Client: The target is the CID domain of human Regulation of nuclear pre-mRNA domain-containing protein 1A: SAFSEAALEKKLSELSNSQQSVQTLSLWLIHHRKHSRPIVTVWERELRKAKPNRKLTFLYLANDVIQNSKRKGPEFTKDFAPVIVEAFKHVSSETDESCKKHLGRVLSIWEERSVYENDVLEQLKQALYGDK

The starting nanobody, numbered sequentially rather than by an antibody scheme, is: EVQLVESGGRLVRTGGSLRLSCAASGYTFSKYDMGWFRQAPGKEREVVAAISSSGGSTWYADSVKGRFTISRDNAKNTVYLQMNSLKPEDTAVYYCARDLVLRGGDVFTLNPYYWGQGTQVTVSS

Backbone model:
Amino acid sequence: SAFSEAALEKKLSELSNSQQSVQTLSLWLIHHRKHSRPIVTVWERELRKAKPNRKLTFLYLANDVIQNSKRKGPEFTKDFAPVIVEAFKHVSSETDESCKKHLGRVLSIWEERSVYENDVLEQLKQALYGDK
Amino acid sequence: EVQLVESGGRLVRTGGSLRLSCAASGYTFSKYDMGWFRQAPGKEREVVAAISSSGGSTWYADSVKGRFTISRDNAKNTVYLQMNSLKPEDTAVYYCARDLVLRGGDVFTLNPYYWGQGTQVTVSS
Repeated sequence: SAFSEAALEKKLSELSNSQQSVQTLSLWLIHHRKHSRPIVTVWERELRKAKPNRKLTFLYLANDVIQNSKRKGPEFTKDFAPVIVEAFKHVSSETDESCKKHLGRVLSIWEERSVYENDVLEQLKQALYGDK
Repeated sequence: EVQLVESGGRLVRTGGSLRLSCAASGYTFSKYDMGWFRQAPGKEREVVAAISSSGGSTWYADSVKGRFTISRDNAKNTVYLQMNSLKPEDTAVYYCARDLVLRGGDVFTLNPYYWGQGTQVTVSS
């Protein structure tokens, strides 16, 4: 289907806490990867509005998009980079302590696979585990 | 150096039972959720069962719920899949994988990377 910011906003409002929901939206986003910048912008805005129990699923969506899009091009990896550290921090502060375990798992995987360079990885570690 | 080795797959008749094992090494097994995936000919690999790091929580795909039971033995670094009431539709290569999480009664795959050779399960009519 055609991309629009309104369509994405609707799809994000319907995103459920299930693997199938995440995978379905991820495939649609990767299909529209030429719109990565507005996609990331809408994603970040809707993340901040989402109820706490949905916020981690937004990060699982971002993880799926970033990792599965790499074979097609760098657009999502590049466009998520400026927002991903604050997104980790936001989700960690807005949800319970078990959320840190789950975000830590995503971060550990990104480190193992060099999804981001060390400067972003260190900022993510500080956002999740740091004193600040 | 993460290594996952599946075993126990074989030919069984419809209605039969089978137990799969997955031996894990190269990481601290007891800290990670684990899952079983399967891939039927011409289809995408799909997660069918998952178990939390402690073994306290499980998840099952609707297609296997009530028939399959996942378990783990953290002392042996092994995850198991007990498969009962097998159907021809269960015919697939079965794989275990590490990179997933159980959260709130749901499973989320984190783009699993480490795969073994898998173990073939064939269910005959």

Consultant: All structures and binding changes here are computed predictions, not measurements.

Client: How does predicted affinity change with three binder mutations in CDR3: V to H at position 107, F to H at 108 and L to T at 110?

Consultant: It falls sharply, and no reliable pose emerges. Originally, V107 only grazes target Q19, but F108 rests against target N17, S18, V22 and Y60, and L110 against Y60, V106 and I109. Losing those two hydrophobic side chains probably hurts, though no single mutation can be blamed.

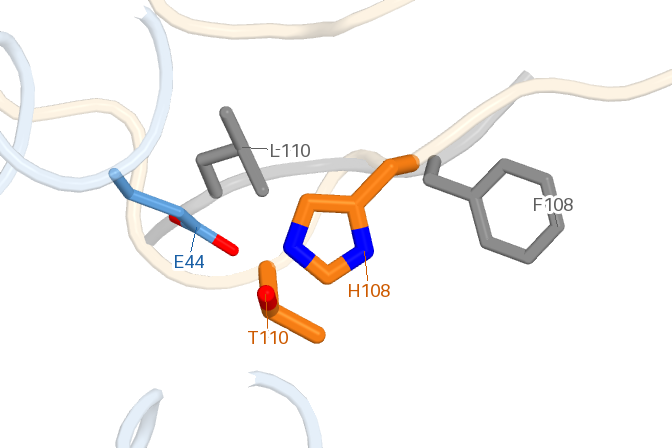
F to H at position 108 and L to T at 110, with the old binder overlaid on the new pose, old side chains gray, new ones orange and target E44 blue. Only one of the repeated predictions is pictured each time, with dashes for its possible hydrogen bonds; a bond that most other predictions lack is treated as absent in the text.

Client: If T to G at position 109 were the only difference from the baseline, would binding stay the same?

Consultant: No, it is predicted to decrease. Glycine keeps the backbone hydrogen bond to target Q19 but gives up threonine's side-chain bond and packing there, which likely explains the loss.

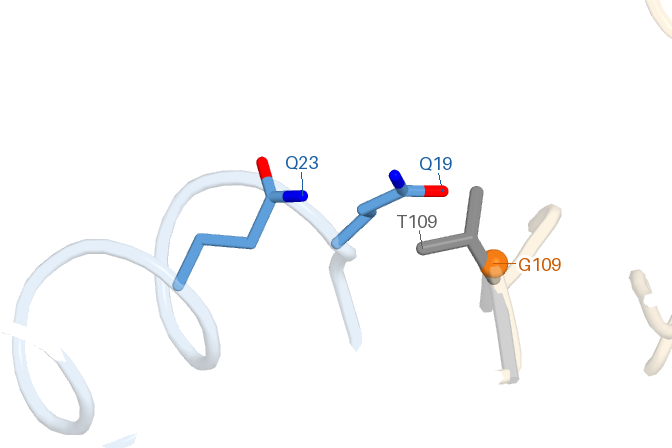
T to G at position 109, with target Q19 and Q23.

Client: Which binds more tightly, the baseline or the variant with R to I at position 103?

Consultant: The baseline, by prediction. In CDR3, R103 hydrogen-bonds to target T57 and the N53 backbone while lying against L56 and H102. Isoleucine touches target Y60 and H102, but its side chain cannot form hydrogen bonds.

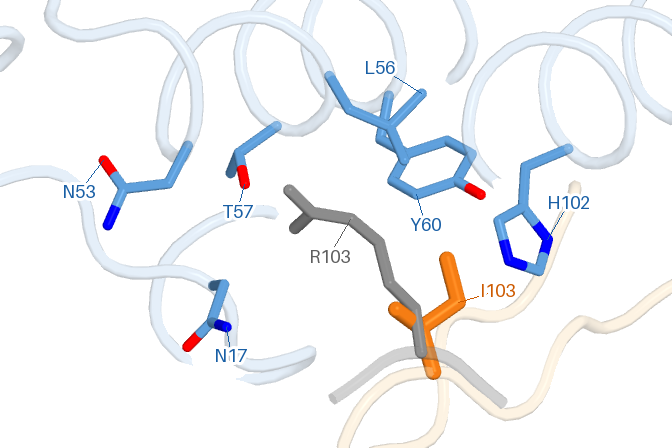
R to I at position 103, with target N53, L56, T57, Y60 and H102.

Client: What happens with L to H at position 102, R to F at 103 and V to T at 107?

Consultant: Predicted affinity drops steeply. Binder L102 and V107 only brush target H102 and Q19, respectively, so R103 is the most engaged of the residues replaced. Without a dependable new pose, the cause stays unresolved.

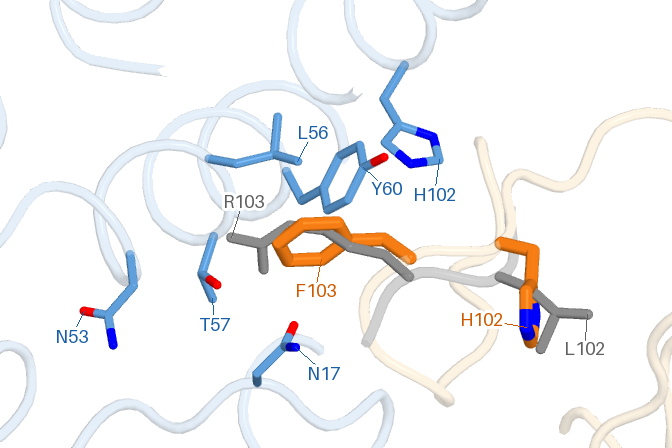
R to F at position 103 and L to H at 102, with target N53, L56, Y60 and H102.

Client: Would binding be unchanged with only R to N at position 98?

Consultant: No, it is expected to decrease greatly, and the pose becomes uncertain. R98, at the start of CDR3, forms a salt bridge with target E112. Shorter, neutral asparagine cannot replace that charge pair, which suggests the bridge is an anchor.

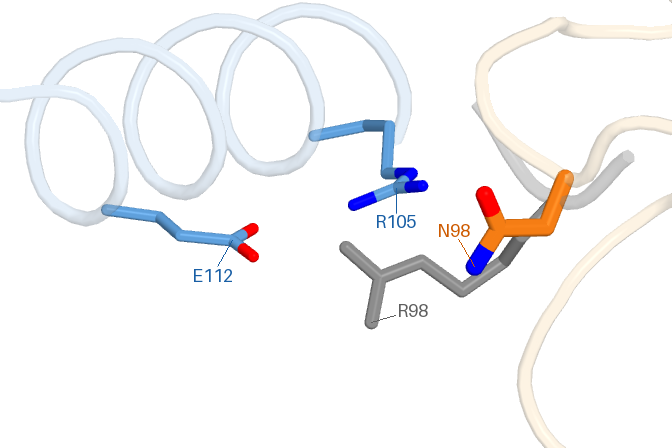
R to N at position 98, with target R105 and E112.

Client: Compare Y to D at position 32, in CDR1, with the baseline. Which binds more tightly?

Consultant: Neither; the predictions look equivalent. Tyrosine's packing against target R105 gives way to a salt bridge, and binder D99 also pairs with R105. However, binder K31 loses its backbone bond to that arginine and binder R98 sits close with a like charge, perhaps cancelling the gain.

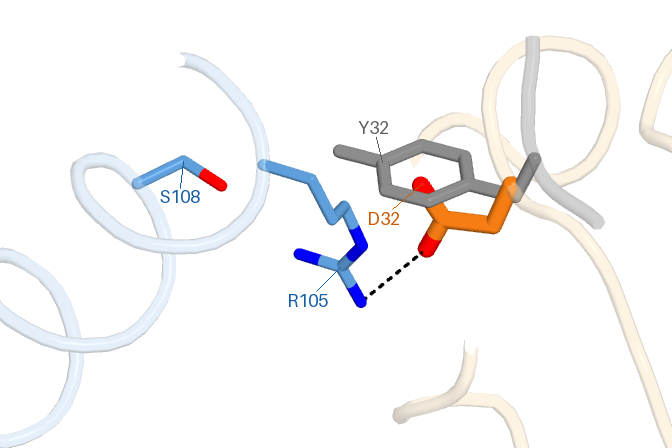
Y to D at position 32, with target R105 and S108.

Client: Describe the effect of L to M at position 110.

Consultant: Predicted affinity falls. Methionine keeps leucine's contacts with target Y60, V106, I109 and R113 and adds N63. Elsewhere, binder S53 gains hydrogen bonds, but binder Y32 and V101 lose packing against target R105, and V101 against Y60 too. The longer side chain may unsettle the surrounding fit.

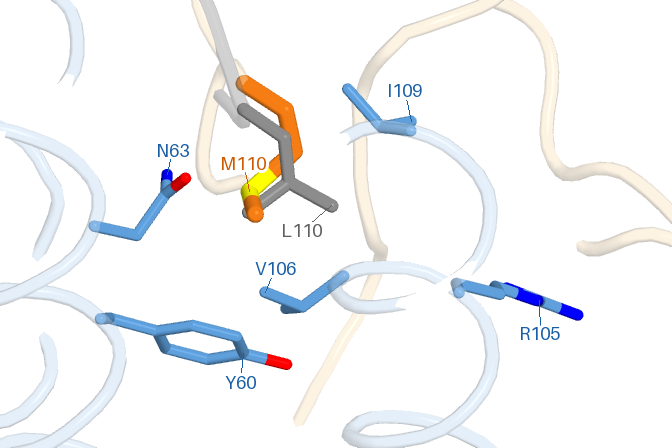
L to M at position 110, with target Y60, N63, V106 and I109.

Client: With N to S at position 111 alone, would binding remain the same?

Consultant: Yes, about the same in the prediction. Serine loses asparagine's hydrogen bond to target Q67 but still leans on it and keeps the backbone bond to target R113. The Q67 bond therefore seems dispensable.

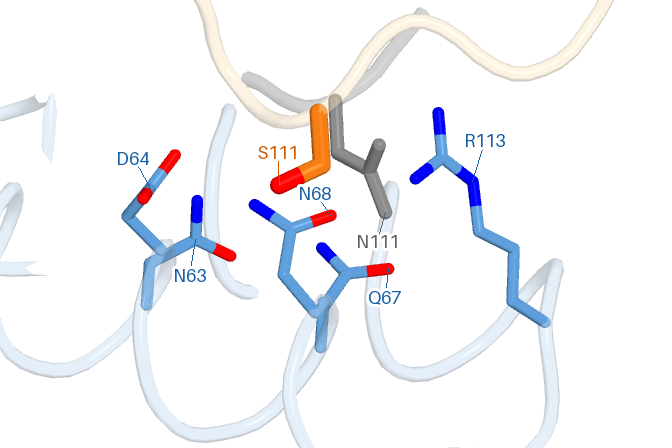
N to S at position 111, with target Q67 and R113.

Client: Which is tighter, the baseline or a variant with Y to D at position 32, S to I at 53 and F to Y at 108?

Consultant: The baseline, by a wide predicted margin. D32 again pairs with target R105, I53 in CDR2 loses serine's faint touch on target K101, and Y108 adds hydrogen bonds to target N17. Binder V101 loses its packing against target Y60 and R105. Since D32 alone is neutral, suspicion falls on the other mutations or the combination.

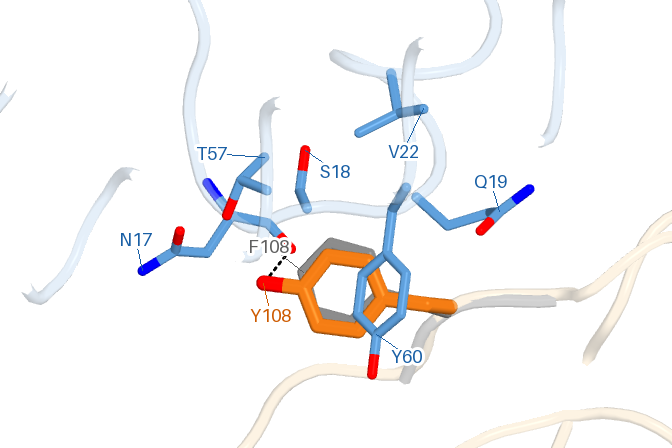
F to Y at position 108, with target N17, S18, V22 and Y60.

Client: How does affinity respond to V to W at position 101?

Consultant: It is predicted to fall a long way, leaving no trustworthy pose. This CDR3 valine nestles against target Y60 and R105, where tryptophan is probably too bulky.

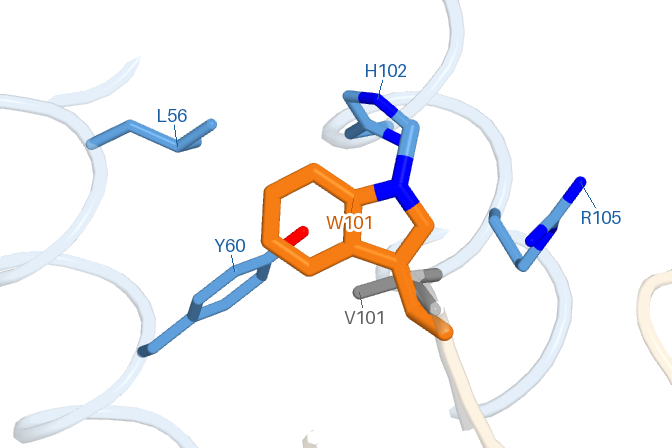
V to W at position 101, with target L56, Y60, H102 and R105.

Client: If D to H at position 106 were the only mutation, would binding hold?

Consultant: Yes, modelled binding is about level, so the starting design remains the baseline. Aspartate scarcely reaches target N17, whereas histidine lies against it and bonds to its backbone. Other contacts shift, and binder R103 losing its bonds to target N53 and T57 may offset the gains.

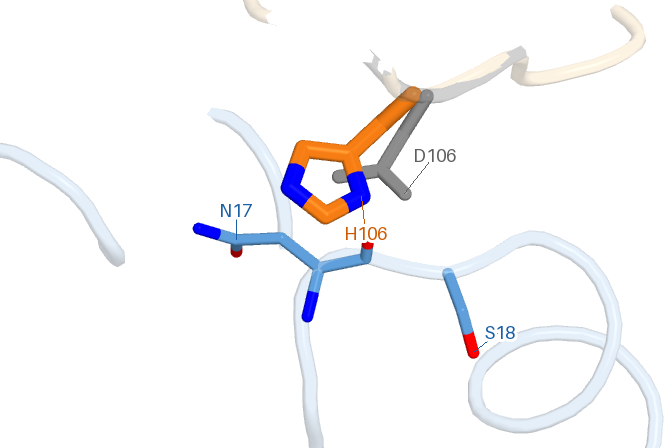
D to H at position 106, with target N17 and S18.

Client: Between the baseline and Y to W at position 113, which binds more tightly?

Consultant: The variant is predicted to be slightly tighter and becomes the baseline. Both rings, late in CDR3, lie against target R113. Tryptophan's broader face may suit the arginine's flat, charged group better.

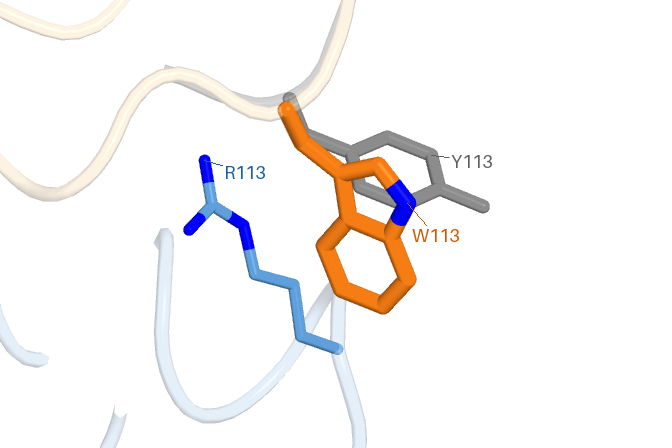
Y to W at binder position 113, with target R113.

Client: What does R to F at position 103 do by itself?

Consultant: Predicted affinity holds steady, so arginine stays. In this baseline it contacts target L56 and H102, while phenylalanine meets N17, L56, Y60 and C99. Binder G104 gains a backbone bond to target N17, but binder V101 loses contact with target R105, apparently an even trade.

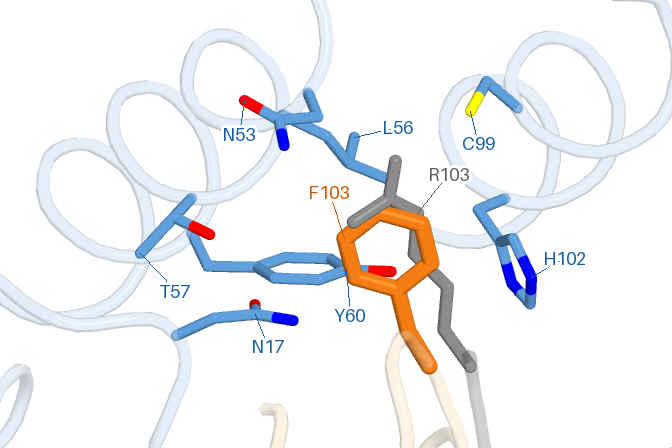
R to F at position 103, with target N17, L56, Y60 and C99.

Client: Would binding stay the same with just D to E at position 106?

Consultant: No, it is predicted to increase, and E106 joins W113 in the baseline. Here aspartate rests against target N17, while the longer glutamate only skims N17 and S18, and binder L110 loses its backbone bond to target R113. These contacts do not explain the gain.

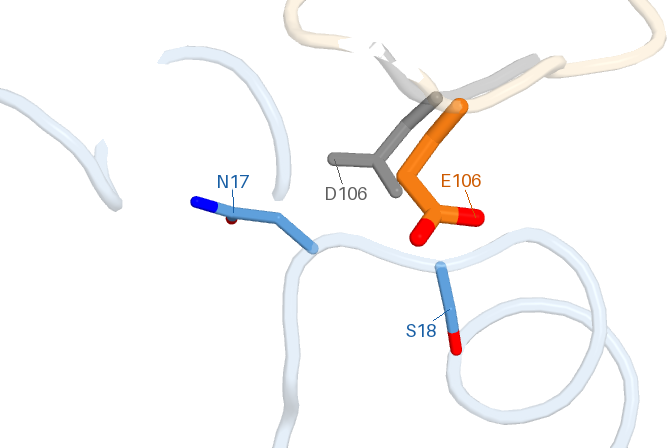
D to E at position 106, with target N17 and S18.

Client: Compare the baseline with K to T at position 31, L to I at 102 and R to F at 103. Which is tighter?

Consultant: The variant, according to the prediction, so all three mutations are kept. T31 in CDR1 retains the backbone bond to target R105, and I102, like leucine, hardly meets target H102. F103 gives up arginine's bond to target N53, keeps L56 and H102, and adds N17 and Y60. Binder Y32 and G104 gain hydrogen bonds to target R105 and N17, respectively. F103 alone is neutral on the preceding baseline, so credit belongs to the set.

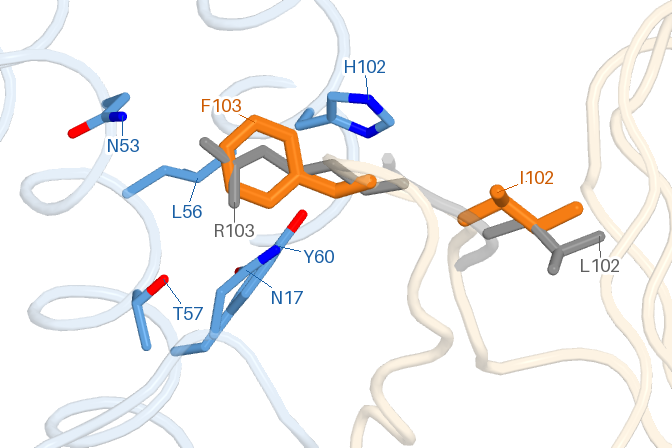
R to F at position 103 and L to I at 102, with target N17, L56, Y60 and H102.

Client: Which design is best overall?

Consultant: That variant, carrying T31, I102, F103, E106 and W113. Its interface is confidently modelled, and its predicted binding is far better than the starting design's: EVQLVESGGRLVRTGGSLRLSCAASGYTFSTYDMGWFRQAPGKEREVVAAISSSGGSTWYADSVKGRFTISRDNAKNTVYLQMNSLKPEDTAVYYCARDLVIFGGEVFTLNPWYWGQGTQVTVSS

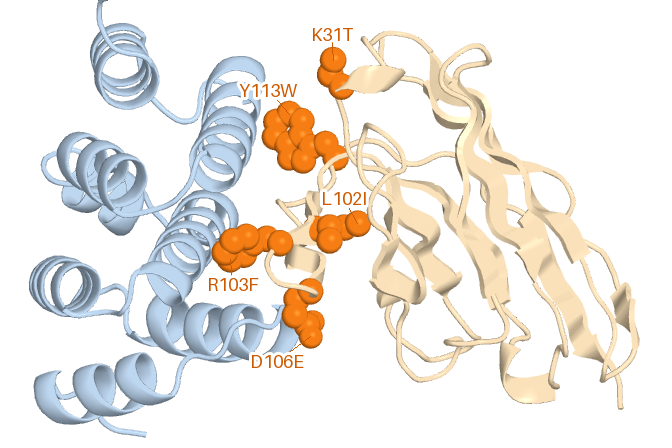
The whole final complex, with the target pale blue, the binder pale orange and side chains that differ from the start as orange spheres.

Client: What does this target want from a binder?

Consultant: The predictions favor an interface carried by CDR3, with hydrophobic side chains around target Y60: compact valine at position 101, phenylalanine at 108 and leucine at 110. Position 103 accepts arginine or phenylalanine, while isoleucine fares worse.

Around that core, they favor binder R98 pairing with target E112, T109 bonding to target Q19, and an aromatic at 113, with tryptophan slightly ahead, against target R113. Binder D99 also pairs with that arginine, though no variant tests it. Glutamate is preferred at 106 for unclear reasons, and positions 32 and 111 tolerate aspartate and serine, respectively.

They argue against bulk at 101, methionine at 110, removing the charge at 98 or the side chain at 109, and making 107, 108 and 110 polar together. Extra hydrogen bonds do not guarantee better predicted binding, especially when existing packing is lost.